# Reading a nanobody interface with a cupin protein

The target was a cupin domain-containing protein from a Vulcanimicrobiota bacterium, possibly a single domain of it: MKHEFREDAFRWDGIEPSGYETGRQDVQGEGHRGVTRHIISGANGEPAAFSVRYFEVAPGGFTRLERHEHIHSVTVLRGRGHAIVGEDVHTIRAFDHIYVSPRTLHQFVNDSTEPLGFLCVVDALRDRPEPATSADIDSLQQNEVTAGHFRL

The starting binder was a nanobody: QVQLQESGGGLEQPGGSLRLSCATSGVLSRFSLIGWYRQAPGKQRELVATFNSSGTTSYADFVEGRFTISRDNAKNTVYLQMNGLRPEDTAVYYCHAEKVDVRLLKDLDYWGQGTQVTVSS

Residues are numbered sequentially along each chain, not by an antibody scheme. All structures and binding effects here were computed, not measured, and may be mistaken.

The site spanned the target's Arg80, its Asp111–Thr113 loop, Arg33, the helix bearing Ile137 and Gln141, and the tail ending in Leu152. The binder's CDR2 faced Arg80 and the loop, while CDR3 reached Arg33, the helix and the tail. Each design was built on the best so far, the incumbent, and compared with it.

## 1. T57Q, S58A and E98W

The binder's Thr57 backbone and Ser58 hydrogen-bonded to target Arg80, while Glu98 formed salt bridges with target Arg33 and Arg151. With these three mutations, the predicted result was a loss of binding. No reliable pose emerged, and no single mutation could be blamed. The starting design remained the incumbent.

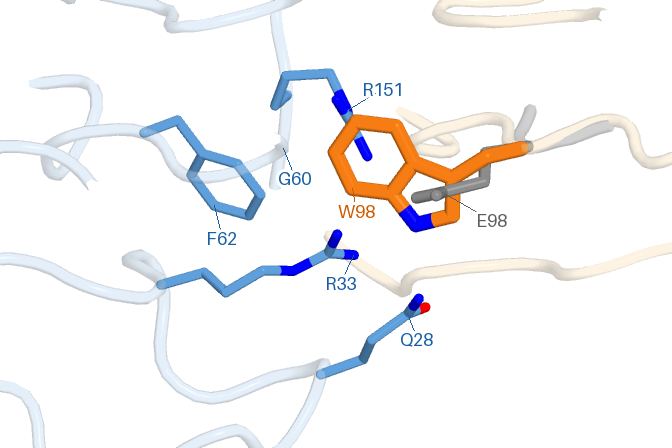
E98W, with the variant laid onto the earlier pose near target Arg33 and Arg151, showing the old side chain in gray, the new in orange and target residues in blue. Only one of the repeated predictions is pictured each time, with dashes for its possible hydrogen bonds; the text follows the consensus of the predictions, so the two can differ.

## 2. D107T

Asp107 in CDR3 lay against target Arg151 and formed a salt bridge with it. Under D107T, the modelled interface became neither stronger nor weaker. Threonine hydrogen-bonded to the backbone of target Leu152, while binder Arg30 lost its links to target Gln141 and Glu144. Gains and losses perhaps cancelled, and the mutation was not kept.

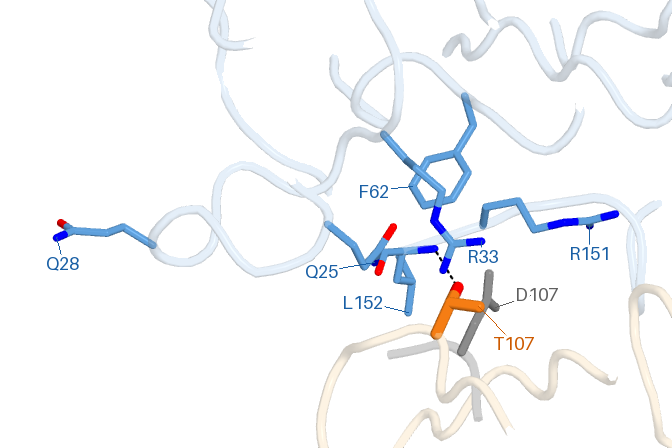
D107T beside target Arg33, Arg151 and Leu152.

## 3. L105R

Leu105 in CDR3 rested on Ile137 of the target helix. Carrying L105R, the predicted complex appeared more stable than the incumbent. Arginine hydrogen-bonded to target Ser134, and binder Asp107 gained a bond to the target's Leu152 backbone. A long side chain with a polar tip probably suited this end of the helix. L105R was carried forward.

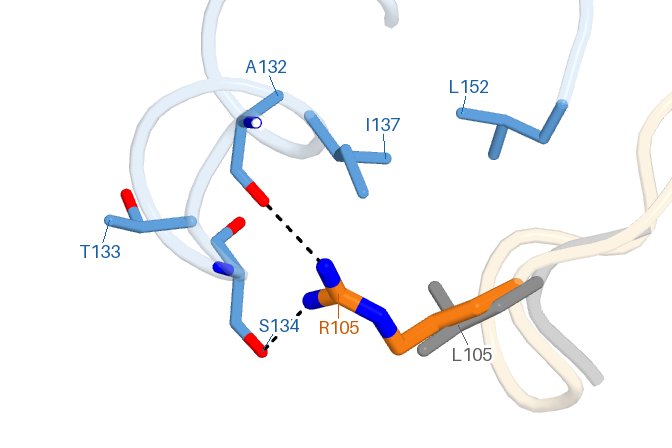
L105R near target Ala132, Ser134 and Ile137.

## 4. N52P, T56D and D107T

Binder Asn52 hydrogen-bonded to target Asp111, Thr56 had no lasting contact, and Asp107 engaged target Arg151 and Leu152. Making these mutations together gave a large improvement in predicted binding.

Pro52 packed against target Asp111, and Asp56 formed a salt bridge with Arg80. Thr107 kept the bonds to target Leu152, touched Phe62 and bonded through its backbone to Arg33. Binder Thr50 and Ser58 also gained hydrogen bonds to the backbone of the target loop. The credit could not be divided from this design alone, and all three mutations entered the incumbent.

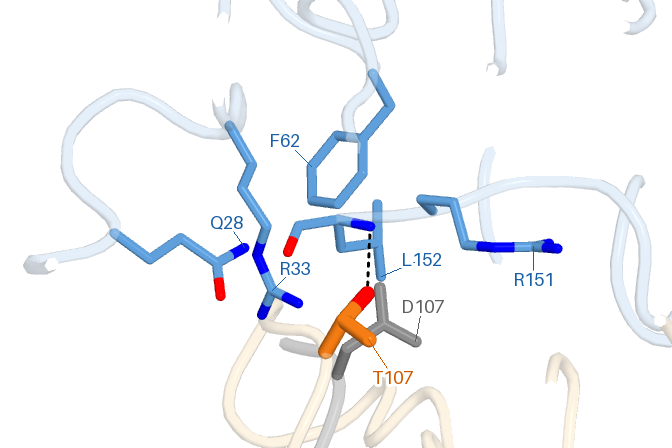
D107T among target Arg33, Phe62, Arg151 and Leu152.

## 5. P52R

Pro52 in CDR2 sat against target Asp111. Under P52R, the computed interface became far weaker, and the mutation was dropped. The binder found no dependable pose. Although arginine can pair with aspartate, it may have been too bulky where a compact residue had fitted.

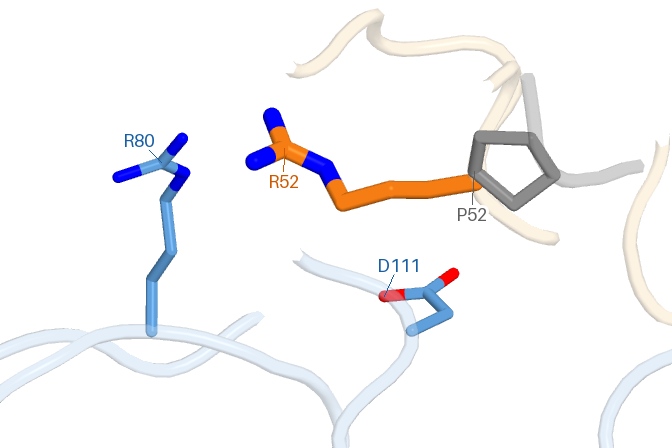
P52R with target Arg80 and Asp111.

## 6. D56T

Binder Asp56 held the salt bridge to target Arg80. Carrying D56T, which restored the original residue, the modelled complex appeared much less stable. Threonine made no persistent contact, and binder Leu33 lost its packing on target Asp111. This reversal isolated Asp56 as important to the incumbent, plausibly through the way its short acidic side chain met Arg80. Aspartate stayed.

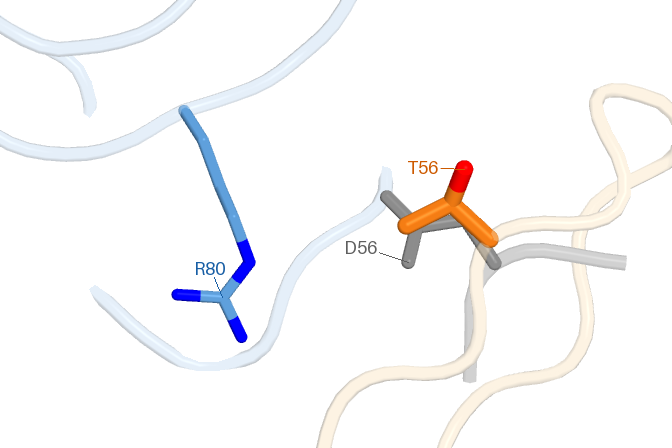
D56T opposite target Arg80.

## 7. D56Y

The same Asp56, paired with target Arg80, next became tyrosine. The predicted result was a large loss of binding. The ring lay against target Arg80, Gly81 and Thr91, but the pose shifted, and binder Leu33, Leu47 and Thr50 lost their contacts with the Asp111–Thr113 loop. Accommodating the ring apparently cost more than its packing returned, and it was not retained.

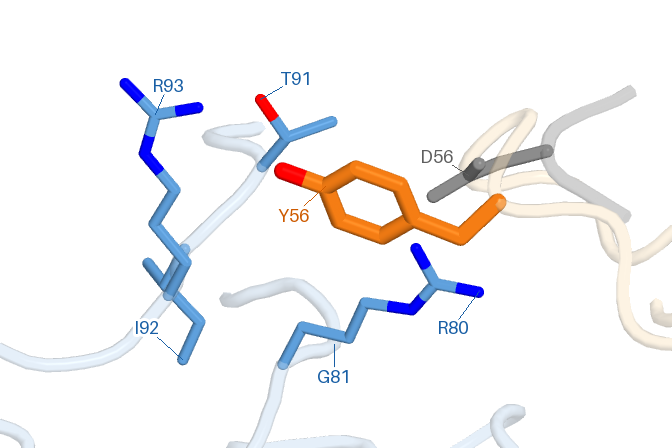
D56Y near target Arg80, Gly81 and Thr91.

## 8. D56W

Tryptophan also took the place of Asp56 and its bridge to target Arg80. Under D56W, the modelled interface became weaker, so the incumbent stood. Tryptophan touched the same residues as tyrosine, with the pose again displaced and the same loop contacts lost. An added hydrogen bond to the target's Gly81 backbone may have softened the penalty.

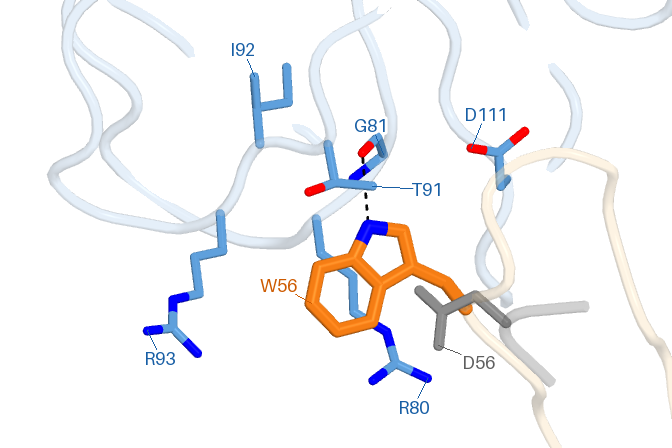
D56W alongside target Arg80, Gly81 and Thr91.

## 9. V102Y

Val102 in CDR3 packed against target Ile137, Gln141 and Phe150. Carrying V102Y, the computed complex appeared far less stable. Tyrosine touched the same residues, while binder Val100 lost contact with target Arg151. Crowding was possible, but the contacts did little to explain so large a drop. Valine was retained.

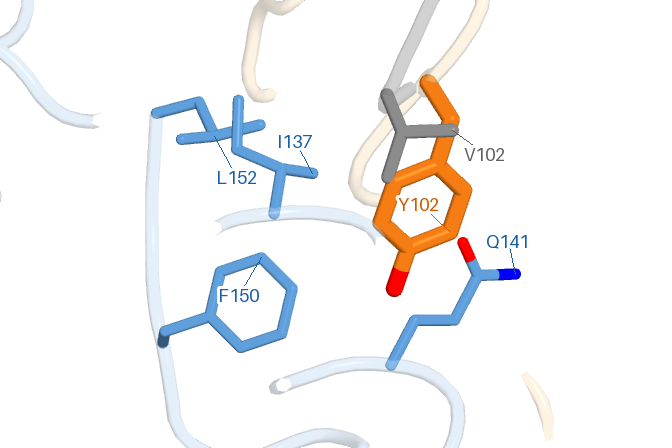
V102Y against target Ile137, Gln141 and Phe150.

## 10. L33I, S53G and S58A

Binder Leu33 touched target Asp111, Ser53 hydrogen-bonded to the target's Gly148 backbone, and Ser58 bonded to target Arg80 and Thr113. With all three mutated, predicted binding fell sharply, and no trustworthy pose was found. Removing both hydroxyls and moving leucine's branch point could each have contributed. None was carried forward.

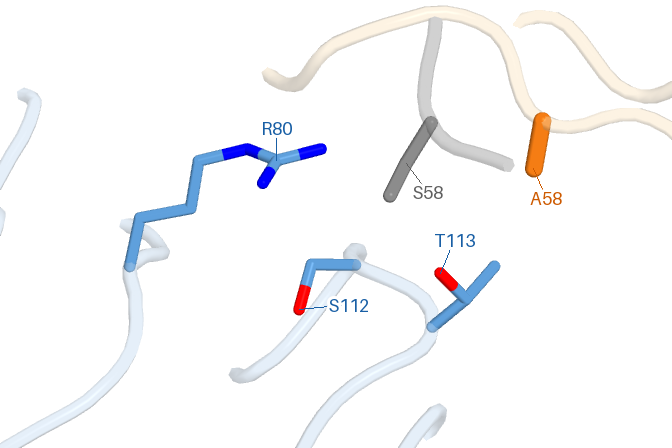
S58A near target Arg80, Ser112 and Thr113.

## 11. L33H

Leu33 in CDR1 leaned on target Asp111. Under L33H, the predicted interface became much weaker. Without a credible pose, the cause remained uncertain, though a flat, polar ring may have been a poor substitute for leucine's shape. Leucine stayed.

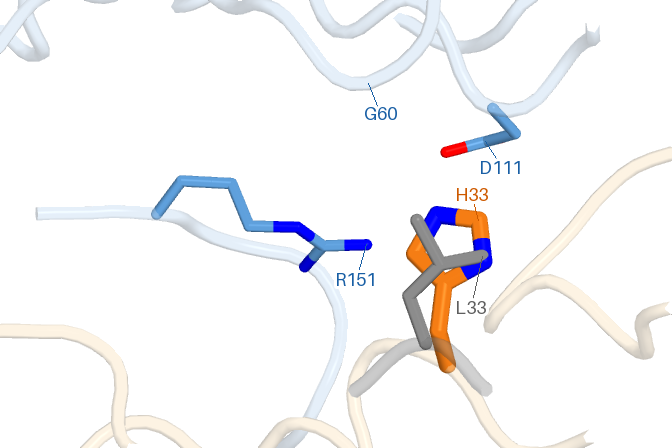
L33H with target Gly60, Asp111 and Arg151.

## 12. E98R

Glu98 in CDR3 now formed a salt bridge with target Arg33 alone. Carrying E98R, the modelled complex appeared less stable. Arginine packed on target Gly60 and bonded to its backbone, but brought a positive charge close to Arg33. Binder Ser32 also lost its hold on target Arg151. Repulsion probably outweighed the new bond, and the incumbent was unchanged.

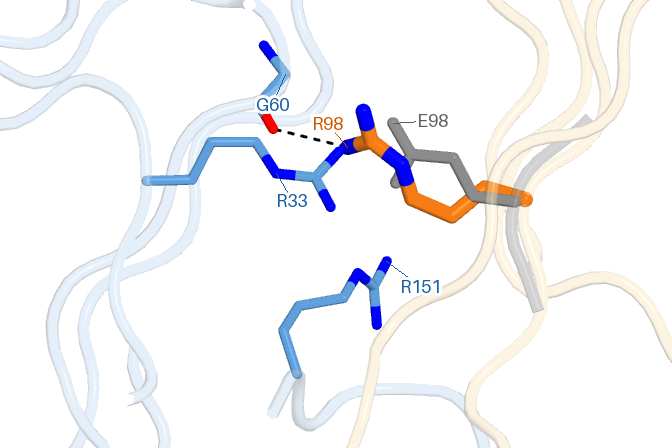
E98R near target Arg33, Gly60 and Arg151.

## 13. T50R

Thr50 in CDR2 hydrogen-bonded to the backbone of target Asp111. With T50R, the computed result was a large loss of binding. Arginine found no stable partner and the binder moved, giving up contacts with target Asp111, Thr113 and Arg80. The position seemed to have little room for a long side chain, and threonine was kept.

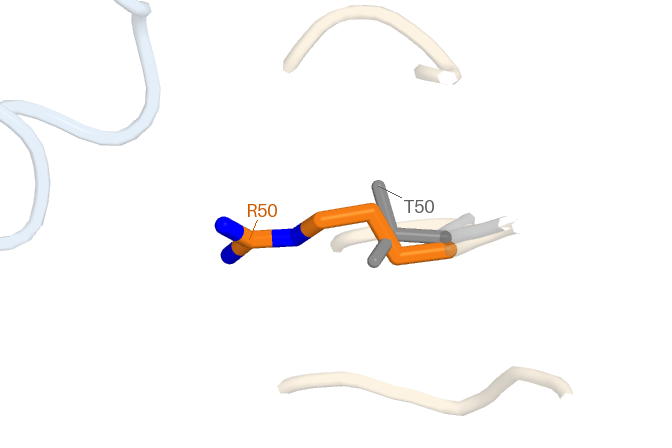
T50R, with the old binder laid onto the new pose and no target residue near enough to draw.

## 14. T50H

Histidine next replaced Thr50, the partner of the target's Asp111 backbone. Under T50H, the modelled interface became far weaker. Histidine only grazed Asp111, and binder Leu33, Leu47 and Thr57 lost their contacts. Both substitutions suggested that a small hydroxyl-bearing residue let CDR2 sit close to the loop. The incumbent stood.

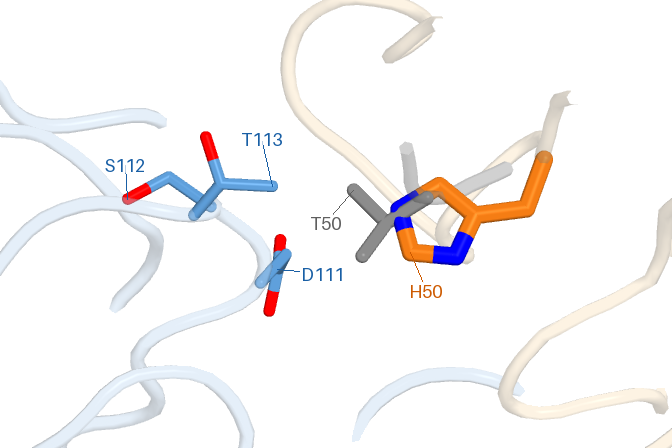
T50H beside target Asp111, Ser112 and Thr113.

## 15. S58Y

Binder Ser58 hydrogen-bonded to target Arg80 and Thr113 and packed against Ser112 and Thr113. Carrying S58Y, the predicted complex appeared much less stable. Tyrosine kept only the packing on Thr113, and the pose changed. Its hydroxyl, held at the far end of a ring, probably could not stand in for serine's. The mutation was discarded.

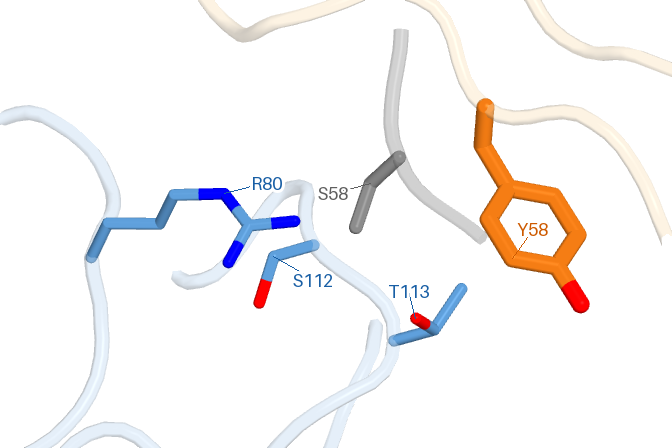
S58Y with target Arg80, Ser112 and Thr113.

## 16. D56E

This mutation lengthened Asp56, the salt-bridge partner of target Arg80, by one methylene group. The predicted result was a large loss of binding. Glutamate still made the bridge, so the contacts did not explain the drop. Charge alone seemed insufficient, and aspartate's shorter reach or lower flexibility may have mattered. Asp56 remained.

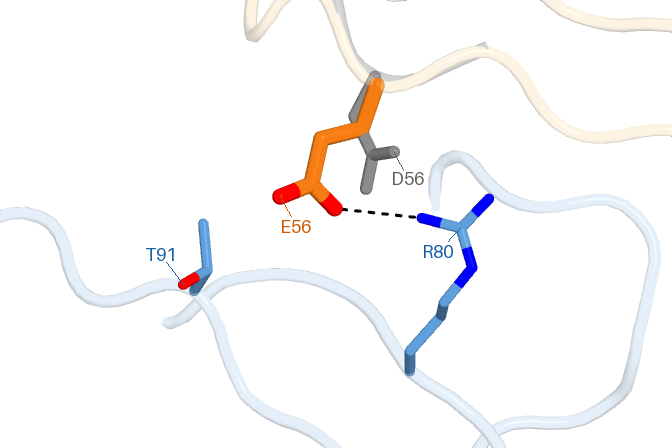
D56E near target Arg80 and Thr91.

## 17. T107S

Binder Thr107 touched target Phe62 and hydrogen-bonded to Arg33 and Leu152. Under T107S, the computed interface became far weaker. Serine preserved the Leu152 bonds but lost the other contacts, and binder Asp109 lost a salt bridge to target Arg33. Threonine's methyl group probably helped seat CDR3 against Phe62, at least in this background, and threonine stayed.

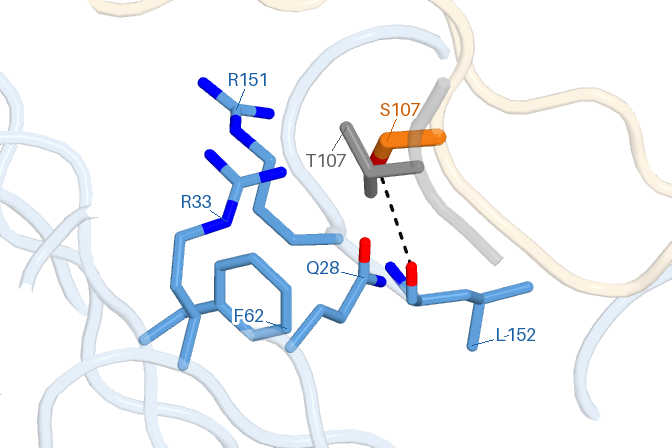
T107S among target Arg33, Phe62 and Leu152.

## 18. E98L

Leucine replaced binder Glu98, which had bridged to target Arg33. Carrying E98L, the modelled complex appeared more stable than the incumbent. Leucine only brushed target Arg33 and Gly60, so new contacts did not account for the gain. A neutral residue may have avoided the cost of partly burying a charge, while binder Asp109 still paired with Arg33. E98L was kept.

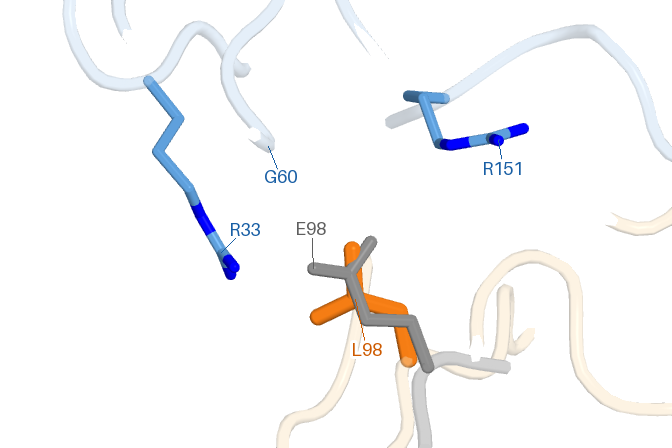
E98L beside target Arg33, Gly60 and Arg151.

## What the target wanted from a binder

Design 18 was the best overall, carrying N52P, T56D, E98L, L105R and D107T. Its interface was modelled with confidence, and its predicted binding was far better than the start's.

Its sequence was: QVQLQESGGGLEQPGGSLRLSCATSGVLSRFSLIGWYRQAPGKQRELVATFPSSGDTSYADFVEGRFTISRDNAKNTVYLQMNGLRPEDTAVYYCHALKVDVRLRKTLDYWGQGTQVTVSS

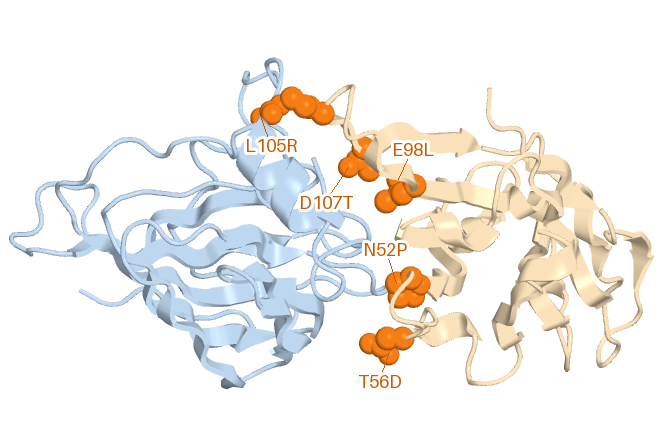
The whole final complex, with the target in pale blue, the binder in pale orange and side chains that differ from the start as orange spheres.

The predictions favored compact side chains in CDR2. Binder Thr50 and Ser58 hydrogen-bonded to the target's Asp111–Thr113 loop, with Pro52 packed against it and supported by Leu33 from CDR1 and Leu47 from the framework. Opposite target Arg80, position 56 called for aspartate specifically: even glutamate fared much worse.

In CDR3, the predictions favored valine at 102 against the target helix, with Val100 lying on the tail. They preferred arginine at 105, which in the final model packed on target Ile137 and bonded to the Ala132 backbone. Threonine at 107 joined target Arg33, Phe62 and Leu152, and neutral leucine did best at 98.

The changes to avoid, on these predictions, were bulky residues at binder positions 50, 52, 56, 58 and 102, histidine at 33, trimming Thr107 to serine, and a positive charge at 98 beside target Arg33. Close fit appeared to matter more than simply adding a contact or matching a charge.